# Reading a nanobody interface with a DUF6265 protein

The target is a DUF6265 domain-containing protein from Hyphomonadaceae: MKNYILSLTLLCGIAPSASATPPLNPYLTWMSGCWTSESSDYREVWSTDEGSYLFGYALSYDANGAVVFFEQMRIDLFPNDTLIQTFNAYPKGIGPSSFVRTEWDQALITFENAEHDYPQRIKYFATGNGLGAEISLIDGSQARRFEFVRCASN

The starting binder is a nanobody: QVQLQESGGGLVQPGGSLRLSCAASGLTVSTYDMGWFRQAPGKEREFVAMIMSNTDITDYADSVKGRFTISRDNGKNTVYLQMDSLKPEDTAVYYCAAARFIFRYFRSSGVYDSWGQGTQVTVSS

Structure prediction before any mutation:
């Protein structure tokens, strides 16, 4: 295990402070792959981690199976010399947004942006063989929780 | 085919109340994310309220919070917007909207895929 000293970011700003050390599995391997809602109305796909980034996309479907909304995402884990992890969102027809990591452990990661309308907090967590997500306002109110399962084999 | 039909709009004095209804067919209001948006002449459509599928969790625009209440009646397959303490700035065409699944962006009109034709609300003395 490498000991990362995240003791201090010297940059001026209002961003939340990062945690001191990464978890034992810092590459979010429990997030990668294809995930779907129980009703198959939604699909979220994350790349296999390549050390510094996870790339993802999401699709929402109407009752006829047509895509009615999509989003591209990127999680910056260890970009170059920065010690700040971010979730970067590029939704169809909506301006891009970025969230700063505020929690990170073996099976959970949380990103926040107090200036975003909603959500202000995005949490991902492992649920055994599944993937969980929770979105909320910054104080945890207005929370909505989602549980996803692996996409079926083709 | 999905159809959303709003009703209950009209003319009301400041401080008054109205209840809007959105009758749905071709979808089940309990399993869809349902919302209300409004548009005043010359302005962009703006978020008013939404109620999440399969729960009674709601969200409101700051400008209507505490005055408006969204609810649904699954037996009638209808969503309501109770509007109390109405102000002239609430004057707009009100639209019912629906989507099968919204993850993160439920205040944005772009994530809703079914829309009603709108009902006019006018608040004036």

The site combines hydrophobic strand residues, including target Y42, F69, I135 and F146, with charged ones such as target D41, E71 and R144. The nanobody covers most of it with its third binding loop, CDR3, while CDR1 and CDR2 approach target R144. Numbering runs sequentially along each chain, without an antibody scheme.

Every structure and every effect on binding here is a computed prediction, and none is measured. Each variant is made from, and compared with, the best design so far, called the parent. Swaps are always in the binder.

## The CDR3 aromatic residues

The variant F101->M/R107->N comes out behind in the prediction. Binder F101 lies against target S37, D41, Y42, F146 and F148, whereas methionine makes only a backbone hydrogen bond to D41. Binder R107 has a salt bridge to target D117, and asparagine finds no lasting partner. Either loss could explain the setback.

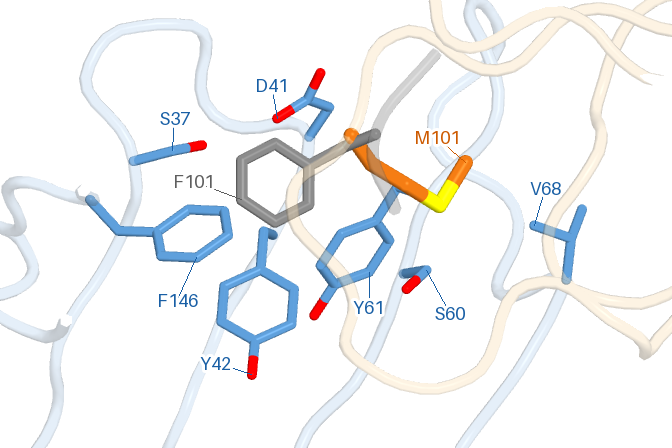
F101->M near target D41, Y42 and F146, with the old side chain gray, the new one orange and target residues blue. Dashes in these pictures mark polar contacts in a single prediction; the text counts only contacts that most of the models share.

With F103->K/F106->Y, the design falls far behind. In the parent, F103 rests on target Y42, A133, I135 and F146, and F106 on target Y118. The variant has no reliable pose to inspect. Placing lysine's charge in a hydrophobic patch is plausibly costly, but its effect cannot be separated from the tyrosine's.

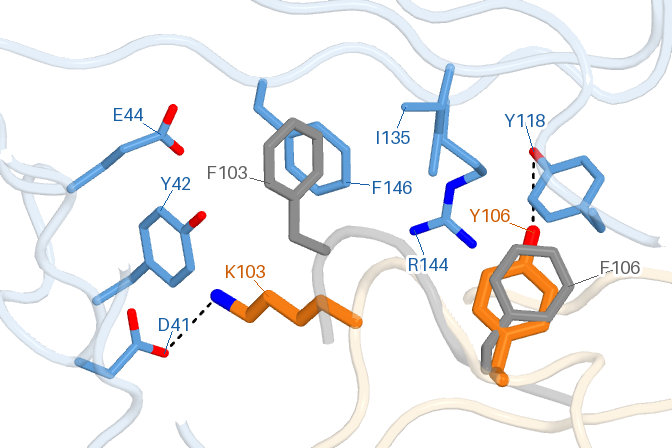
F103->K/F106->Y among target Y42, Y118, I135 and F146.

F101->Y, on its own, comes out behind. The ring still meets target S37, D41, Y42 and F146 but loses F148. Tyrosine adds only a hydroxyl, so this aromatic corner may have little tolerance for extra size or polarity at the ring's tip.

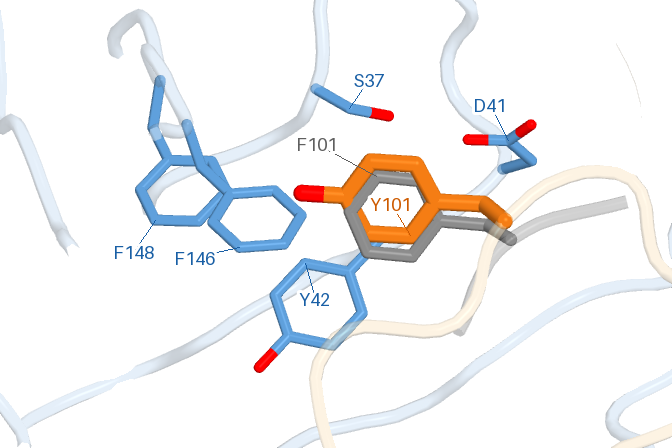
F101->Y beside target Y42, F146 and F148.

The prediction puts Y105->F/R107->L far behind. Binder Y105 sits against target F69, E71, P91 and I94 and hydrogen-bonds to E71. Phenylalanine lacks its hydroxyl, and leucine cannot replace the salt bridge to target D117. Losing both polar links may be the cause, though the variant's placement is too uncertain to tell.

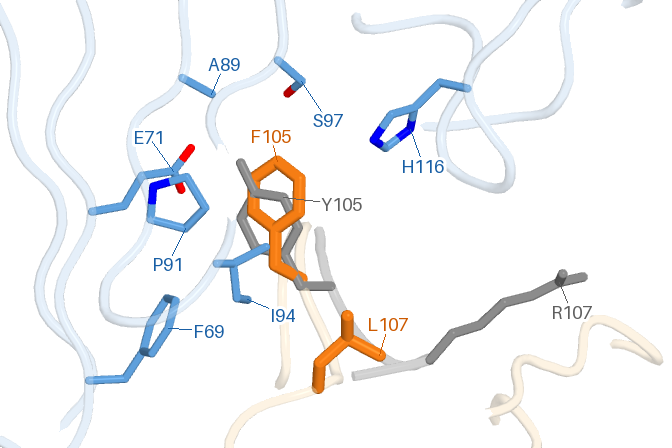
Y105->F/R107->L with target F69, E71, P91 and I94.

## CDR2 and target R144

M52->E comes out ahead and becomes the parent. Methionine in CDR2 simply leans on target R144; glutamate keeps that contact and adds a salt bridge, a likely reason for the gain. The neighbours also adjust: target R144 loses its hydrogen bond with binder S53 but gains one with the backbone of binder F103, plus contact with binder F106. Binder R104 gains a salt bridge to target E44.

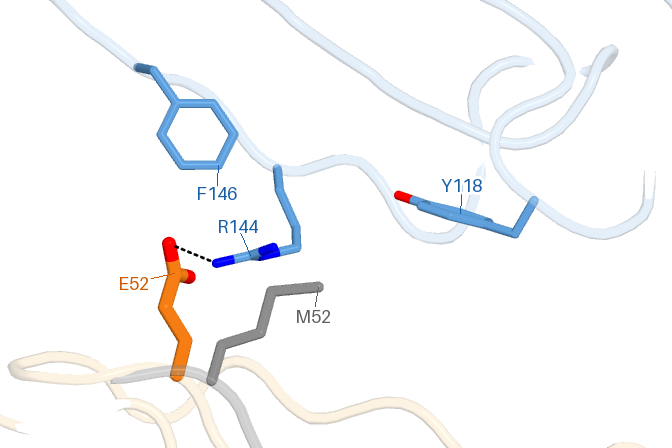
M52->E beside target Y118, R144 and F146.

## Around target F69

Y105->M/V111->E lands far behind the new parent. Both original CDR3 residues touch target F69, and the variant cannot be placed with confidence. Methionine gives up the ring and its hydrogen bond to target E71, while glutamate brings charge to a nonpolar contact. Either or both could be responsible.

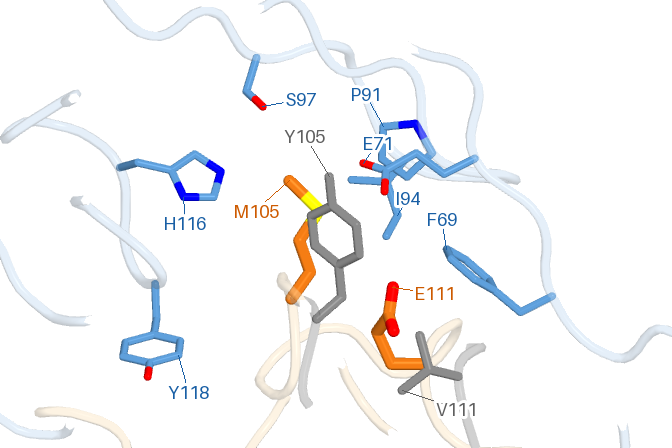
Y105->M/V111->E near target F69, E71 and I94.

V111->A moves ahead in the prediction and is carried forward with E52. Valine presses on target F69, which alanine only grazes. Elsewhere, binder R104 gains contact with target F87 and loses its salt bridge to target E44. A smaller residue may let the loop settle differently, but the contacts do not clearly explain the gain.

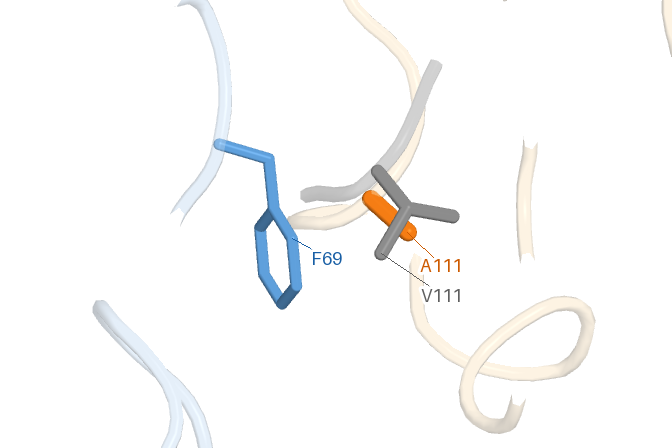
V111->A next to target F69.

## CDR2 and the flanks of CDR3

The pair E52->Q/F101->N comes out far behind, with no dependable pose. Glutamine removes the charge that pairs with target R144, and asparagine replaces the ring lying on target Y42, F146 and F148. Earlier single swaps suggest that both positions matter, but their shares here are unknown.

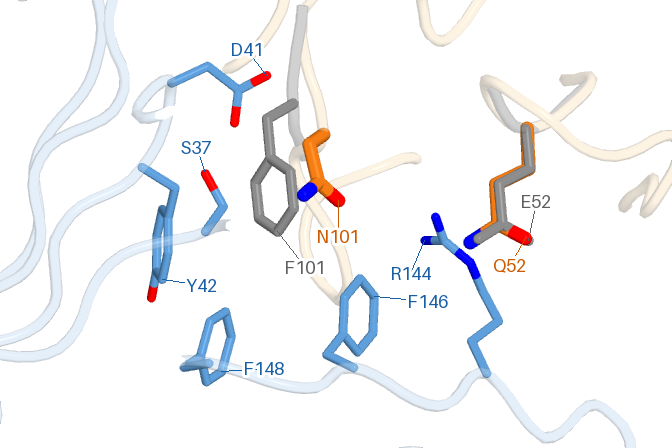
E52->Q/F101->N laid onto the parent's pose, with target Y42, R144, F146 and F148.

R100->S finishes behind the parent. This CDR3 arginine lies along target D41, D62 and A63 and forms a salt bridge with D41. Serine still touches target D41 and hydrogen-bonds to the backbone of target Y61, while the binder F101 backbone gains a bond to target S60. These apparently do not make up for the lost charge pair and the loss of binder E52's packing against target R144.

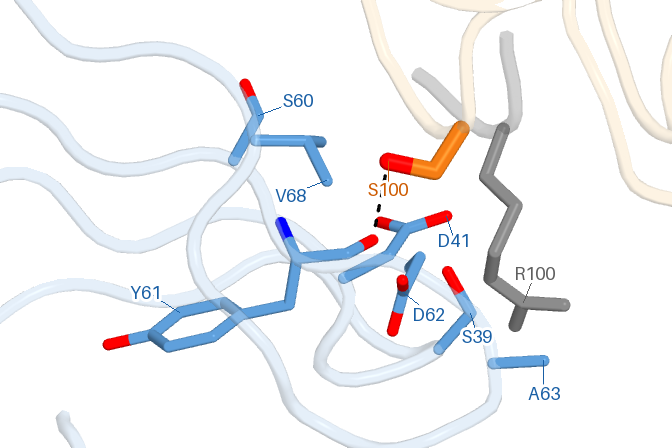
R100->S among target D41, Y61, D62 and A63.

S53->G/S108->H comes out about level, so the parent stays. Neither residue at CDR2 position 53 has a stable target contact, and histidine at CDR3 position 108 touches target I94 as serine does. A new hydrogen bond from binder R100 to the backbone of target D62 brings no evident advantage.

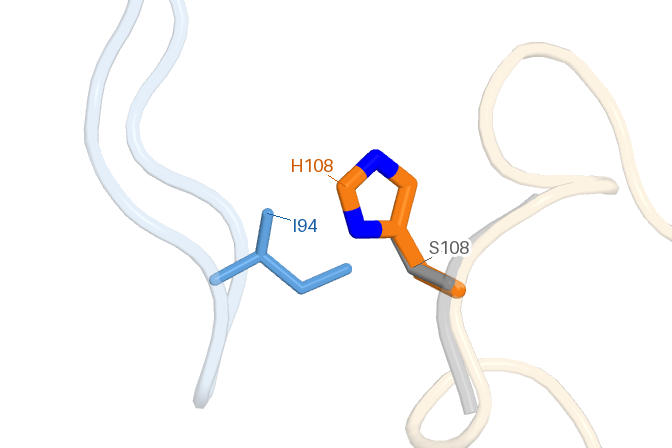
S108->H next to target I94.

With R100->Y, the prediction drops far behind. Tyrosine covers target D41, Y61, D62 and A63 but makes no salt bridge. Binder F101 also loses target S37 and F148, and binder R104 loses target F87. Both replacements for R100 remove a positive charge beside acidic residues; the bulky ring may cost more because it also unsettles the loop's packing.

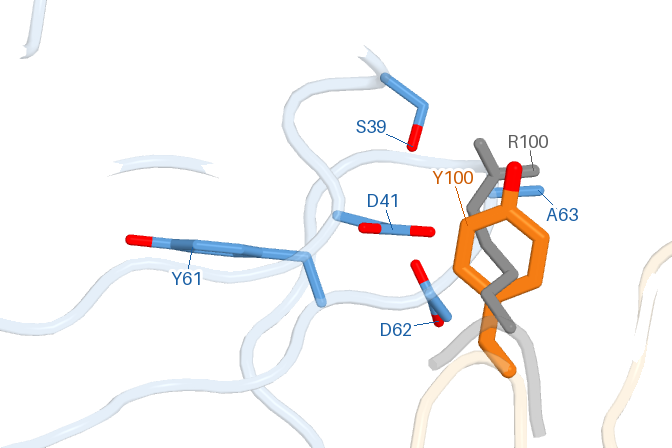
R100->Y against target D41, Y61, D62 and A63.

## The edge by target Y118 and Q142

N54->S/F106->V runs about even with the parent and is not kept. CDR2 position 54 has no persistent partner before or after. In CDR3, valine retains the contact with target Y118 but loses the one with target R144, suggesting that a large ring is dispensable here.

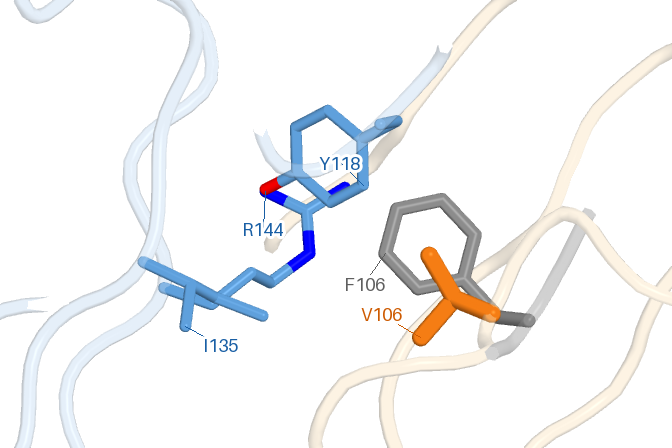
F106->V near target Y118, I135 and R144.

D59->M also ends roughly level, leaving the parent unchanged. Aspartate in CDR2 only brushes target Q142, whereas methionine rests on target Q142 and R144. The binder I102 backbone gains a hydrogen bond to target R144 as well. Added contact alone evidently need not improve predicted binding.

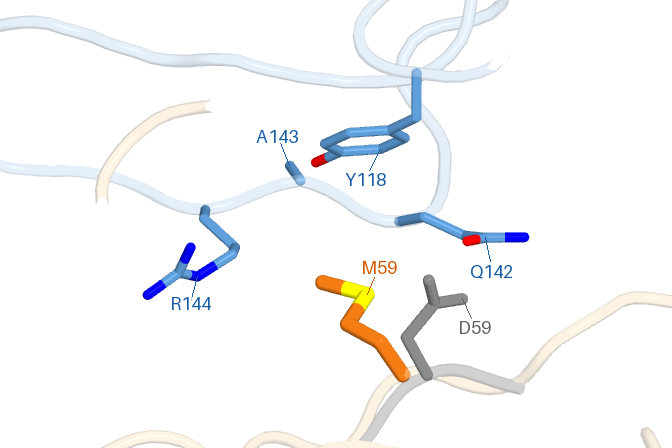
D59->M beside target Q142, A143 and R144.

## Target E71 and the surrounding surface

Y105->E comes out behind. Glutamate still reaches target F69, P91 and I94, but the tyrosine's hydrogen bond to target E71 gives way to two negative charges close together. That repulsion probably outweighs the contacts gained between binder I102 and target R144 and between binder R107 and target D117.

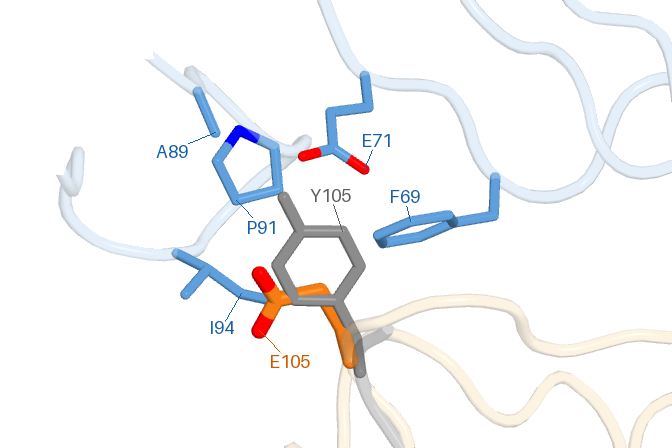
Y105->E with target F69, E71, P91 and I94.

R104->I leaves the design far behind. The CDR3 arginine forms a salt bridge with target E71, hydrogen-bonds to target Y124 and lies against target F87, P119, I122 and I135. Of these, isoleucine keeps only P119 and I135. The pocket seems to suit a long side chain that crosses a nonpolar lining and ends in a positive charge.

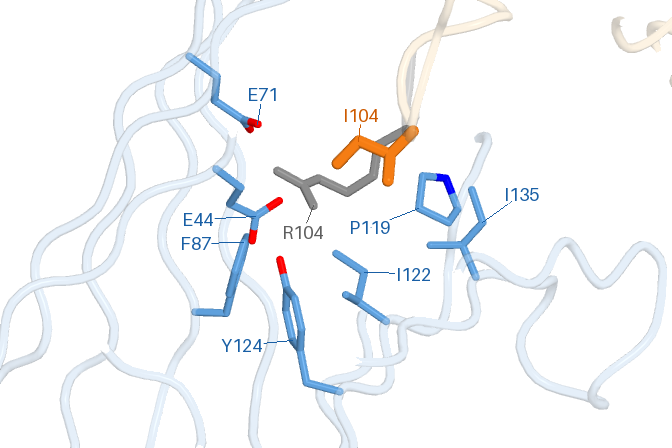
R104->I among target E71, F87, P119, Y124 and I135.

F106->V/G110->V comes out ahead in the prediction, and both CDR3 swaps are kept. V106 touches target Y118 and R144, as phenylalanine does. Where glycine hardly reaches target F69, V110 settles against target F69 and I94, and the binder I102 backbone gains a hydrogen bond to target R144. Since the earlier variant containing F106->V is level, the added hydrophobic contact at 110 is a plausible explanation, though no variant tests it alone.

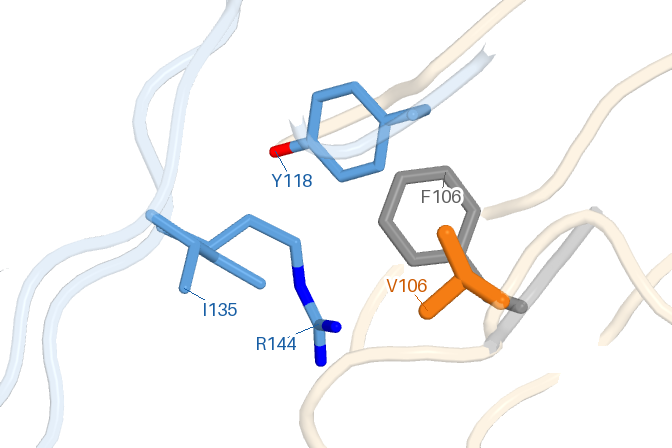
F106->V with target Y118, I135 and R144.

## The whole interface

The best design carries M52->E/F106->V/G110->V/V111->A. It comes out far ahead of the starting nanobody, with a confidently predicted interface.

Its sequence is: QVQLQESGGGLVQPGGSLRLSCAASGLTVSTYDMGWFRQAPGKEREFVAMIESNTDITDYADSVKGRFTISRDNGKNTVYLQMDSLKPEDTAVYYCAAARFIFRYVRSSVAYDSWGQGTQVTVSS

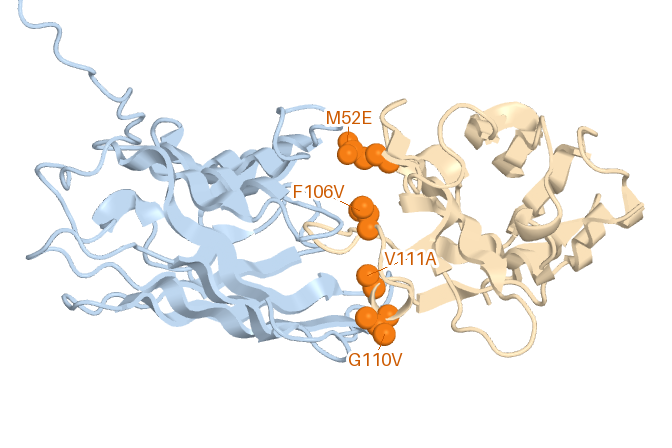
The final complex, with the target pale blue, the binder pale orange and side chains that differ from the start as orange spheres.

The predictions favor a binder that matches the site's charges while covering its hydrophobic surface. Binder R100 pairs with target D41, binder R104 with target E44 and E71, and binder E52 with target R144. Phenylalanine suits binder position 101, and tyrosine at 105 supplies both packing and a hydrogen bond. Binder F103 adds hydrophobic contact, and binder D33 and R107 add salt bridges, though none of these three is tested alone.

Further along CDR3, the predictions favor alanine at 111 and the combination of valines at 106 and 110. Binder positions 53, 54, 59 and 108 appear to tolerate the swaps tried. The changes to avoid, by the same predictions, are removing the arginine at 100 or 104, adding a hydroxyl at 101, and placing an acid at 105 beside target E71.